# Designing a minibinder against a Bifidobacterium SLH domain-containing protein

The target is an SLH domain-containing protein from Bifidobacterium.

Target sequence: MTSVYRQDMAAFLRRLAVKADVADAASWKPSVSDWNRFKDVDRDTPHAEDILWLAHAGISEGWKEKDGKSTFRGMSPVVRQDMAAFLKRLADKAGKSGGVTAKSFKDVTSKTPHASEIGWLAGAGISTGYADGTFRGMVPVYRQDMAAFLHRLDGRLS

Starting binder sequence: MKYSLDEILEFVKKDLVEKLDVTAEEVEKAVSENYEDLQQILRDYGHGGDELLNEKQAKLMFGVFVIFLEKKLGFYSP

The predicted pose of the binder on its target:
């Protein structure tokens, strides 16, 4: 099973945003200042413009490093709790996140990162969690699972 | 080559001190205080506490543990 890298996630989310006519996803191009957004993203970075669009759209912010500069960390894994945040932010940007009764998991509390987005993701039917009633927010997202989540989100955004 | 949880965490601790405005002592405390959760993350991934990880698994868990510990240290911003 192959895990999803953050740079790949950026491409997947932008493609869905284009299909769903979300904001300026189809036409947006980085300015000179956008190319300085992350010290680890340049024109040779895989999916660089999609990464920069994700930051422009407010879907991903990256990390602030010791030197005060930001990184995207395109080769880091995507964990399930972060995936929940990204998918919910895209749905919010599209105006399509409403009308959902959140669901709970026995391993998700108010202290869990992105707890509200996790609840939304489950209530929207995009990710169902594990049979034991857990979400397992720190488990990496695999490519086949991401494809299923994106397909279900696409259905909501269409 | 195979890696234990503790060997992966040594790489993680070095990376965090190098990249973040934290001391080695602060990182050691975060690991110690959250060791049970780090073991649970490994179990949720599908490995027992004493099971060694191959290079591919270790690279993945390195990234996962970095994310987790950055959150505990107050630097989490995906």
């Amino acid at each position: 099973m192959t895990s999803v890298y953050r740079q790949d996630m950026a491409a997947f989310l932008r493609r869905l945003a284009v299909k769903a006519d979300v904001a300026d996803a189809a036409s947006w191009k980085p300015s000179v200042s956008d190319w300085n957004r992350f010290k680890d993203v340049d024109r040779d970075t895989p999916h660089a413009e999609d990464i920069l669009w994700l930051a422009h759209a407010g879907i991903s912010e990256g990390w602030k490093e010791k030197d005060g500069k930001s990184t995207f960390r395109g080769m880091s894994p995507v964990v399930r709790q972060d995936m929940a945040a990204f998918l919910k932010r895209l749905a919010d940007k599209a105006g399509k996140s409403g009308g959902v009764t959140a669901k709970s998991f026995k391993d998700v509390t108010s202290k869990t990162p992105h707890a509200s987005e996790i609840g939304w993701l489950a209530g929207a039917g995009i990710s169902t969690g594990y049979a034991d009633g857990t979400f397992r927010g720190m488990v990496p997202v695999y490519r086949q699972d991401m494809a299923a989540f994106l397909h279900r989100l696409d259905g909501r955004l269409s | 080559m195979k890696y234990s949880l503790d060997e992966i965490l040594e790489f993680v601790k070095k990376d965090l001190v190098e990249k973040l405005d934290v001391t080695a002592e602060e990182v050691e405390k975060a690991v110690s205080e959250n060791y049970e959760d780090l073991q649970q993350i490994l179990r949720d991934y599908g490995h027992g506490g004493d099971e060694l990880l191959n290079e591919k698994q270790a690279k993945l868990m390195f990234g996962v543990f970095v994310i987790f510990l950055e959150k505990k240290l107050g630097f989490y911003s995906p």

All structures and effects on binding described here are computed, not measured.

## Helix 2 and the C-terminal tail

What does Tyr45Asn, in the binder's second helix, do to the starting design? Predicted binding is much stronger. Tyr45 rests against target Pro140, whereas Asn45 hydrogen-bonds to the backbone of target Met138 and touches Val139. Elsewhere, binder Ile67, Lys71 and Phe75 gain contacts with target Pro77, His114 and Lys64, respectively, which suggests that trading the bulky ring for a short amide lets the whole binder settle more snugly. This mutant becomes the current lead.

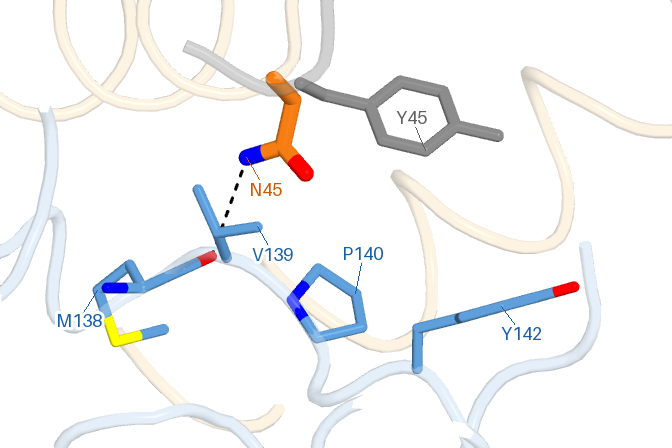
Tyr45Asn, with the old side chain in gray, the new one in orange, and target Met138, Val139, Pro140 and Tyr142 in blue. Dashes in these pictures mark polar contacts in a single prediction; the text goes by what most predictions agree on, which may be fewer bonds.

How does the current lead respond to Val17Asp/Tyr76Phe, in helix 1 and the tail? The pair is computed to be highly unfavorable. In the lead, the Val17 backbone hydrogen-bonds to target Lys66, while Tyr76 lies against target Trp63 and Asp82 and hydrogen-bonds to the latter. The mutant cannot be placed reliably on the target. Losing the tyrosine hydroxyl may be responsible, but so may the new charge in helix 1.

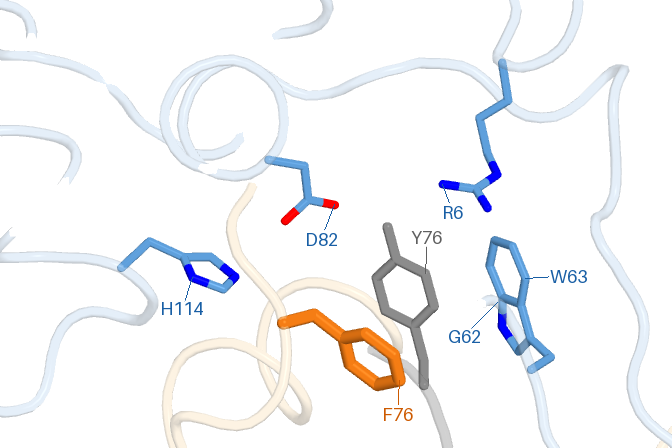
Tyr76Phe, overlaid on the earlier design's pose, with target Arg6, Gly62, Trp63, Asp82 and His114.

## Helices 2 and 3 and the loop between them

What follows from Val64Leu/Ser77Phe, in helix 3 and the tail? These substitutions are expected to reduce affinity, and neither is kept. Phe77 preserves the serine's contacts with target Glu61 and Gly62. Val64, however, touches both target Met138 and Pro140, while Leu64 meets only Pro140. Binder Leu60 and Ile67 also lose target Pro140 and Val79, respectively. The longer leucine may disturb a close fit, though its effect is not isolated.

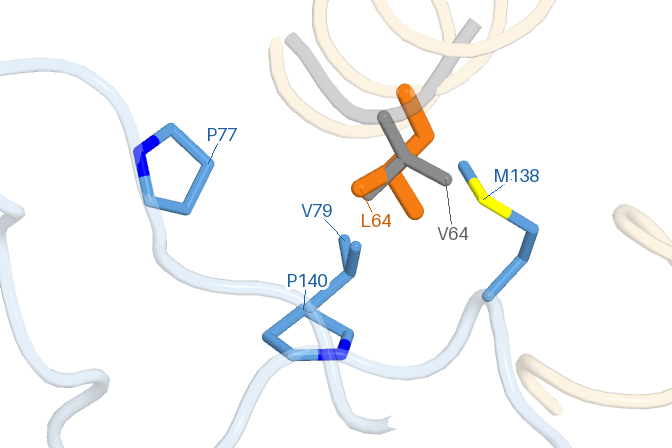
Val64Leu with target Pro77, Val79, Met138 and Pro140.

Does Gly49Val, in the loop after helix 2, make a difference? Predicted binding is about the same, so the current lead stands. Neither glycine nor valine makes lasting contact with the target, and the loop apparently has room for a branched side chain.

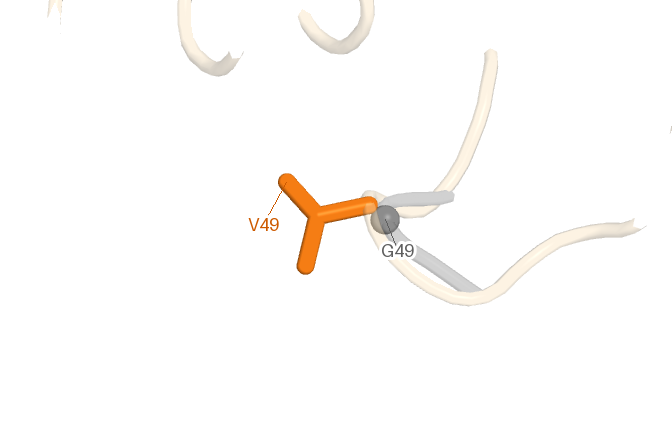
Gly49Val, with no target residue near enough to be drawn.

What about Ile41Val/Val64Ser, in helices 2 and 3? Predicted binding is far weaker. In the lead, both positions press on target Met138, and Val64 also reaches Pro140; for the mutant, no dependable bound arrangement emerges. Shortening one side chain and making the other polar probably strips cover from this hydrophobic patch, although the share of each is unknown.

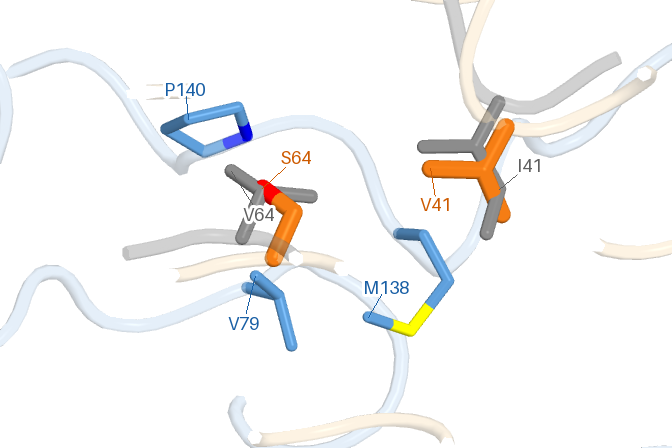
Ile41Val/Val64Ser with target Val79, Met138 and Pro140.

How does Ile67Val, in helix 3, fare? It is expected to reduce affinity sharply. Ile67 spans target Pro77, Val79 and Met138, but valine retains only Met138, and binder Tyr76 no longer rests against target Asp82. Valine is just one carbon smaller and is similarly branched, so the position seems to depend on reach as well as hydrophobicity.

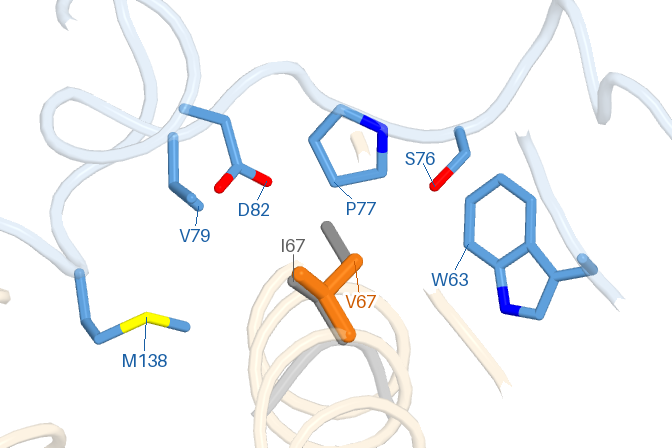
Ile67Val with target Trp63, Ser76, Pro77, Val79, Asp82 and Met138.

## The tail and the ends of helices 1 and 3

What happens with Glu18Tyr/Pro78Ile, in helix 1 and at the binder's C-terminus? The pair is computed to be roughly neutral and is not carried forward. Glu18 only grazes target Lys66, whereas Tyr18 hydrogen-bonds to it through the backbone. Ile78 stays against target Asp82 and Phe86, exchanges His114 for Arg89, and shifts its backbone bonding from Glu61 to Arg6, Ser60 and Gly62. Binder Ile67, Glu70 and Phe75 lose contacts, so gains and losses may cancel.

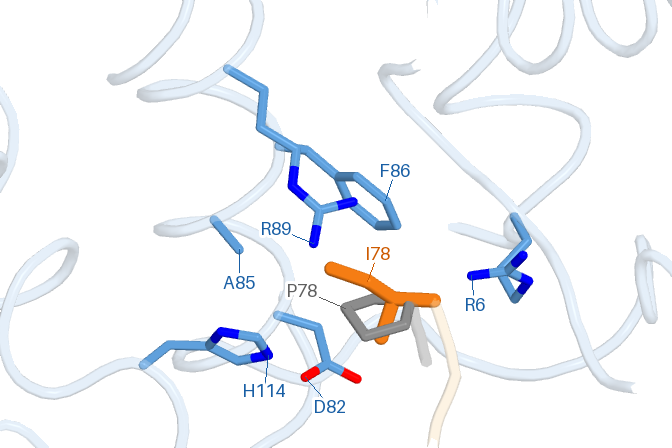
Pro78Ile with target Arg6, Asp82, Ala85, Phe86, Arg89 and His114.

Where does Lys71Asn/Phe75Trp, in helix 3 and the tail, leave the binder? Its predicted binding is weaker. Lys71 forms a salt bridge with target Asp82, hydrogen-bonds to His114 and lies along Pro113, while the shorter, neutral asparagine merely brushes Gln81 and Pro113. Trp75 leans on target Lys64 but lacks the backbone hydrogen bond that Phe75 makes there. Binder Ile67, Tyr76 and Ser77 also lose some packing. The missing charge is a plausible cause, though either substitution could contribute.

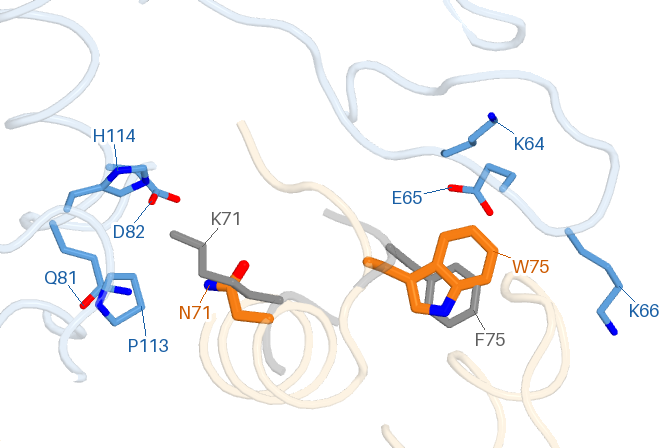
Lys71Asn/Phe75Trp with target Lys64, Glu65, Lys66, Gln81, Asp82, Pro113 and His114.

## Along the target loop from Arg136 to Tyr142

What is the effect of Asp44Trp/Phe75Asn, in helix 2 and the tail? Expected affinity hardly changes, and the current lead stays. Asp44 touches target Arg136 but sits near the like-charged Asp107; tryptophan removes that charge and contacts both. Asn75, like Phe75, hydrogen-bonds to the backbone of target Lys64, and binder Lys19 gains contact with target Glu65. Perhaps offsetting this, binder Asn45 loses target Met138 and Val139, and binder Ile67 loses target Pro77.

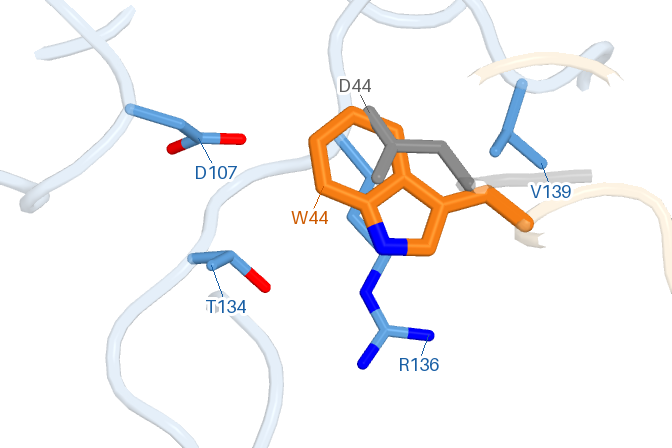
Asp44Trp with target Asp107, Thr134, Arg136 and Val139.

How does Leu60Trp/Phe75Asp, in helix 3 and the tail, compare with the lead? It is computed to be strongly unfavorable. Leu60 sits against target Pro77 and Pro140, while Trp60 keeps Pro140, leaves Pro77 and reaches Ser3 and Tyr142. Asp75 retains the backbone bond to target Lys64. These contacts do not readily explain so large a drop, which could stem from the bulk at 60, the charge at 75, or both.

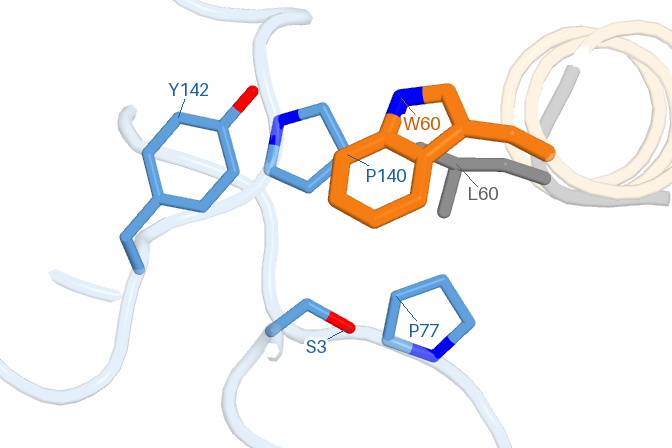
Leu60Trp with target Ser3, Pro77, Pro140 and Tyr142.

What if helix 2 carries Ile41Trp/Asp44Pro? Predicted binding becomes much weaker. The lead sets Ile41 against target Met138 and Asp44 against target Arg136, but the mutant yields no trustworthy complex. Tryptophan may be too large for the site, and proline, lacking a backbone NH, may distort the helix. This mutant alone cannot separate the two.

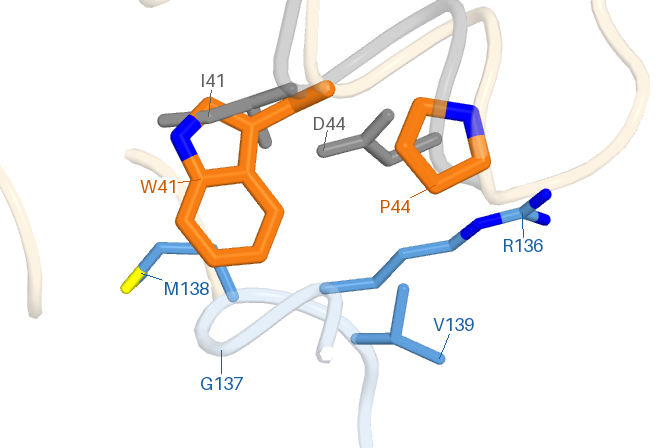
Ile41Trp/Asp44Pro, overlaid on the earlier design's pose, with target Arg136, Gly137, Met138 and Val139.

## Near the target's Trp63–Lys66 strand and Asp82

Does reversing a charge in helix 1 with Lys19Asp matter? The substitution is computed to be essentially neutral, and the lead keeps its lysine. Both residues form a backbone-to-backbone hydrogen bond with target Lys66. That bond does not involve the side chain, which probably explains the tolerance.

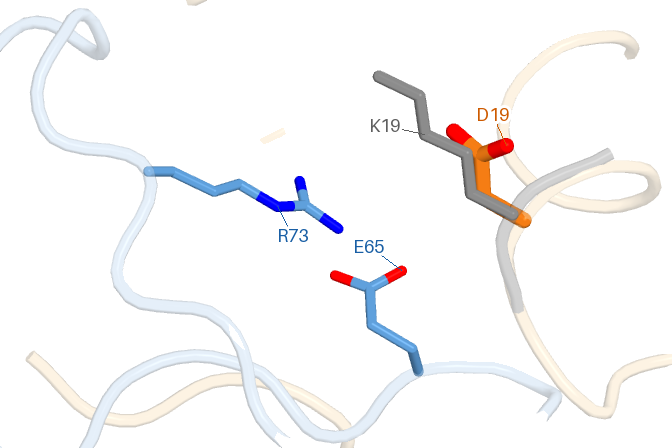
Lys19Asp with target Glu65 and Arg73.

And what of Lys71Val, in helix 3? This mutant is expected to reduce affinity. Valine still touches target Pro113, but cannot supply the salt bridge to Asp82 or the hydrogen bond to His114. Binder Ile67 also loses target Pro77, and binder Phe75 its bond to target Lys64. Together with the earlier asparagine mutant, this suggests that position 71 benefits from a long side chain with a positive tip.

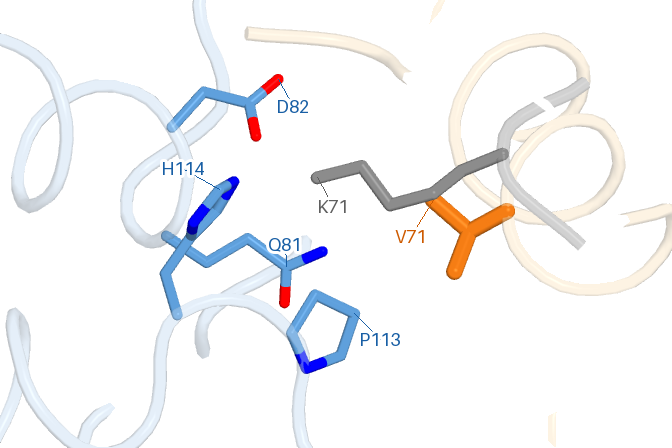
Lys71Val with target Gln81, Asp82, Pro113 and His114.

What comes of Leu20Phe/Gly63Trp, in the loop after helix 1 and in helix 3? The pair is expected to enhance affinity. Leu20 only skims the target, whereas Phe20 lies against target Trp63, Lys64 and Glu65. Binder Gly63 scarcely reaches target Pro77, but its tryptophan replacement covers target Arg73, Ser76 and Pro77. Binder Asp15 also gains a salt bridge to target Arg73, and binder Glu18 and Tyr76 engage target Lys66 and Gly62, respectively. Both rings appear to fill underused space, though neither can be credited alone. This mutant, which retains Asn45, becomes the current lead.

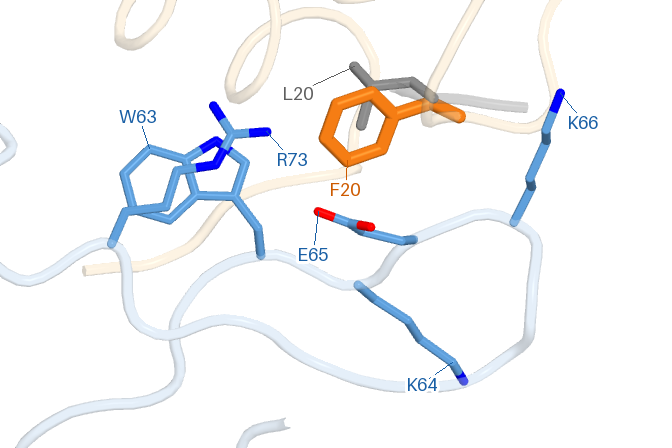
Leu20Phe with target Trp63, Lys64, Glu65, Lys66 and Arg73.

## Around target Met138 and the binder's tail

How does this lead take Phe68Ile/Tyr76Ile, in helix 3 and the tail? The change is computed to be very unfavorable. In the lead, Phe68 contacts target Met138, while Tyr76 hydrogen-bonds to target Arg6 and Asp82 and nestles against Gly62, Trp63 and Asp82. The mutant's position on the target is uncertain. Isoleucine offers neither a flat ring nor a hydroxyl, so either site could account for the loss.

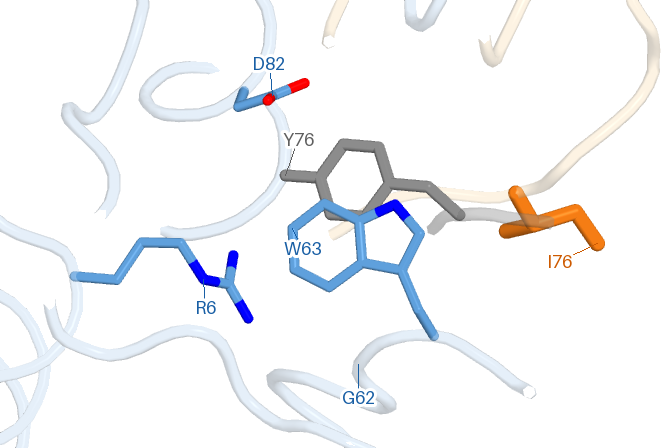
Tyr76Ile with target Arg6, Gly62, Trp63 and Asp82.

What does Ile41Trp, in helix 2, do by itself? Predicted binding is far weaker than for the current lead. Ile41 fits against target Met138, and with tryptophan there is no convincing bound structure, plausibly because the large ring crowds the patch. The earlier Ile41Trp/Asp44Pro result therefore need not be due to proline.

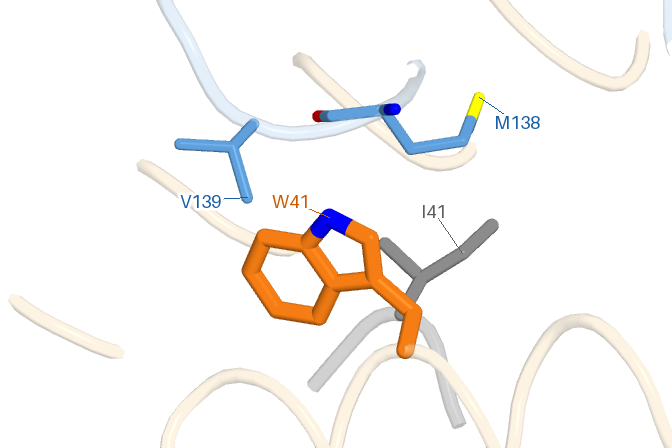
Ile41Trp with target Met138 and Val139.

## The interface as a whole

The best design in the series is Leu20Phe/Tyr45Asn/Gly63Trp, whose predicted binding is much stronger than that of the starting design.

Final binder sequence: MKYSLDEILEFVKKDLVEKFDVTAEEVEKAVSENYEDLQQILRDNGHGGDELLNEKQAKLMFWVFVIFLEKKLGFYSP

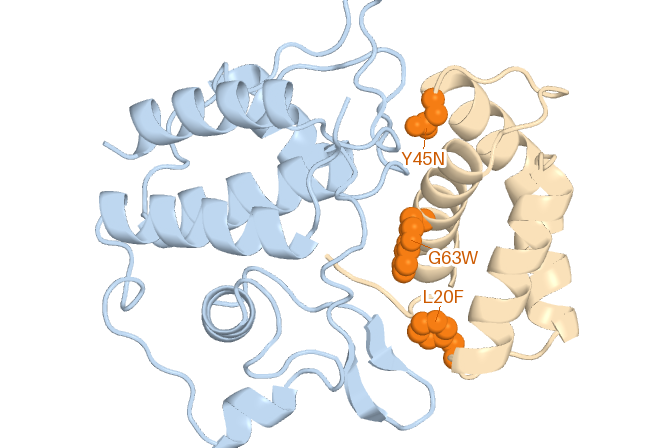
The final complex, with the target in pale blue, the binder in pale orange and the side chains that differ from the start as orange spheres.

The predictions favor closely fitted hydrophobic side chains over target Pro77, Val79, Met138 and Pro140, supplied by binder Ile41, Leu60, Val64, Ile67 and Phe68. Size matters in both directions: tryptophan at 41 and valine at 67 are each computed to be highly unfavorable. The case for keeping Leu60, Val64 and Phe68 is less direct, resting on paired substitutions. Beside this patch, the predictions prefer a small polar asparagine to tyrosine at 45, and favor aromatic rings at 20 and 63 taken together.

Around target Asp82, they favor the long, positive Lys71 and, judging from paired substitutions, the hydroxyl-bearing ring of Tyr76. Binder positions 19 and 49 tolerate the substitutions tried, as do the pairs Glu18Tyr/Pro78Ile and Asp44Trp/Phe75Asn, so new contacts alone do not ensure stronger predicted binding. What the predictions discourage is crowding or thinning the hydrophobic cover on target Met138, and removing the charged and hydrogen-bonding partners of target Asp82.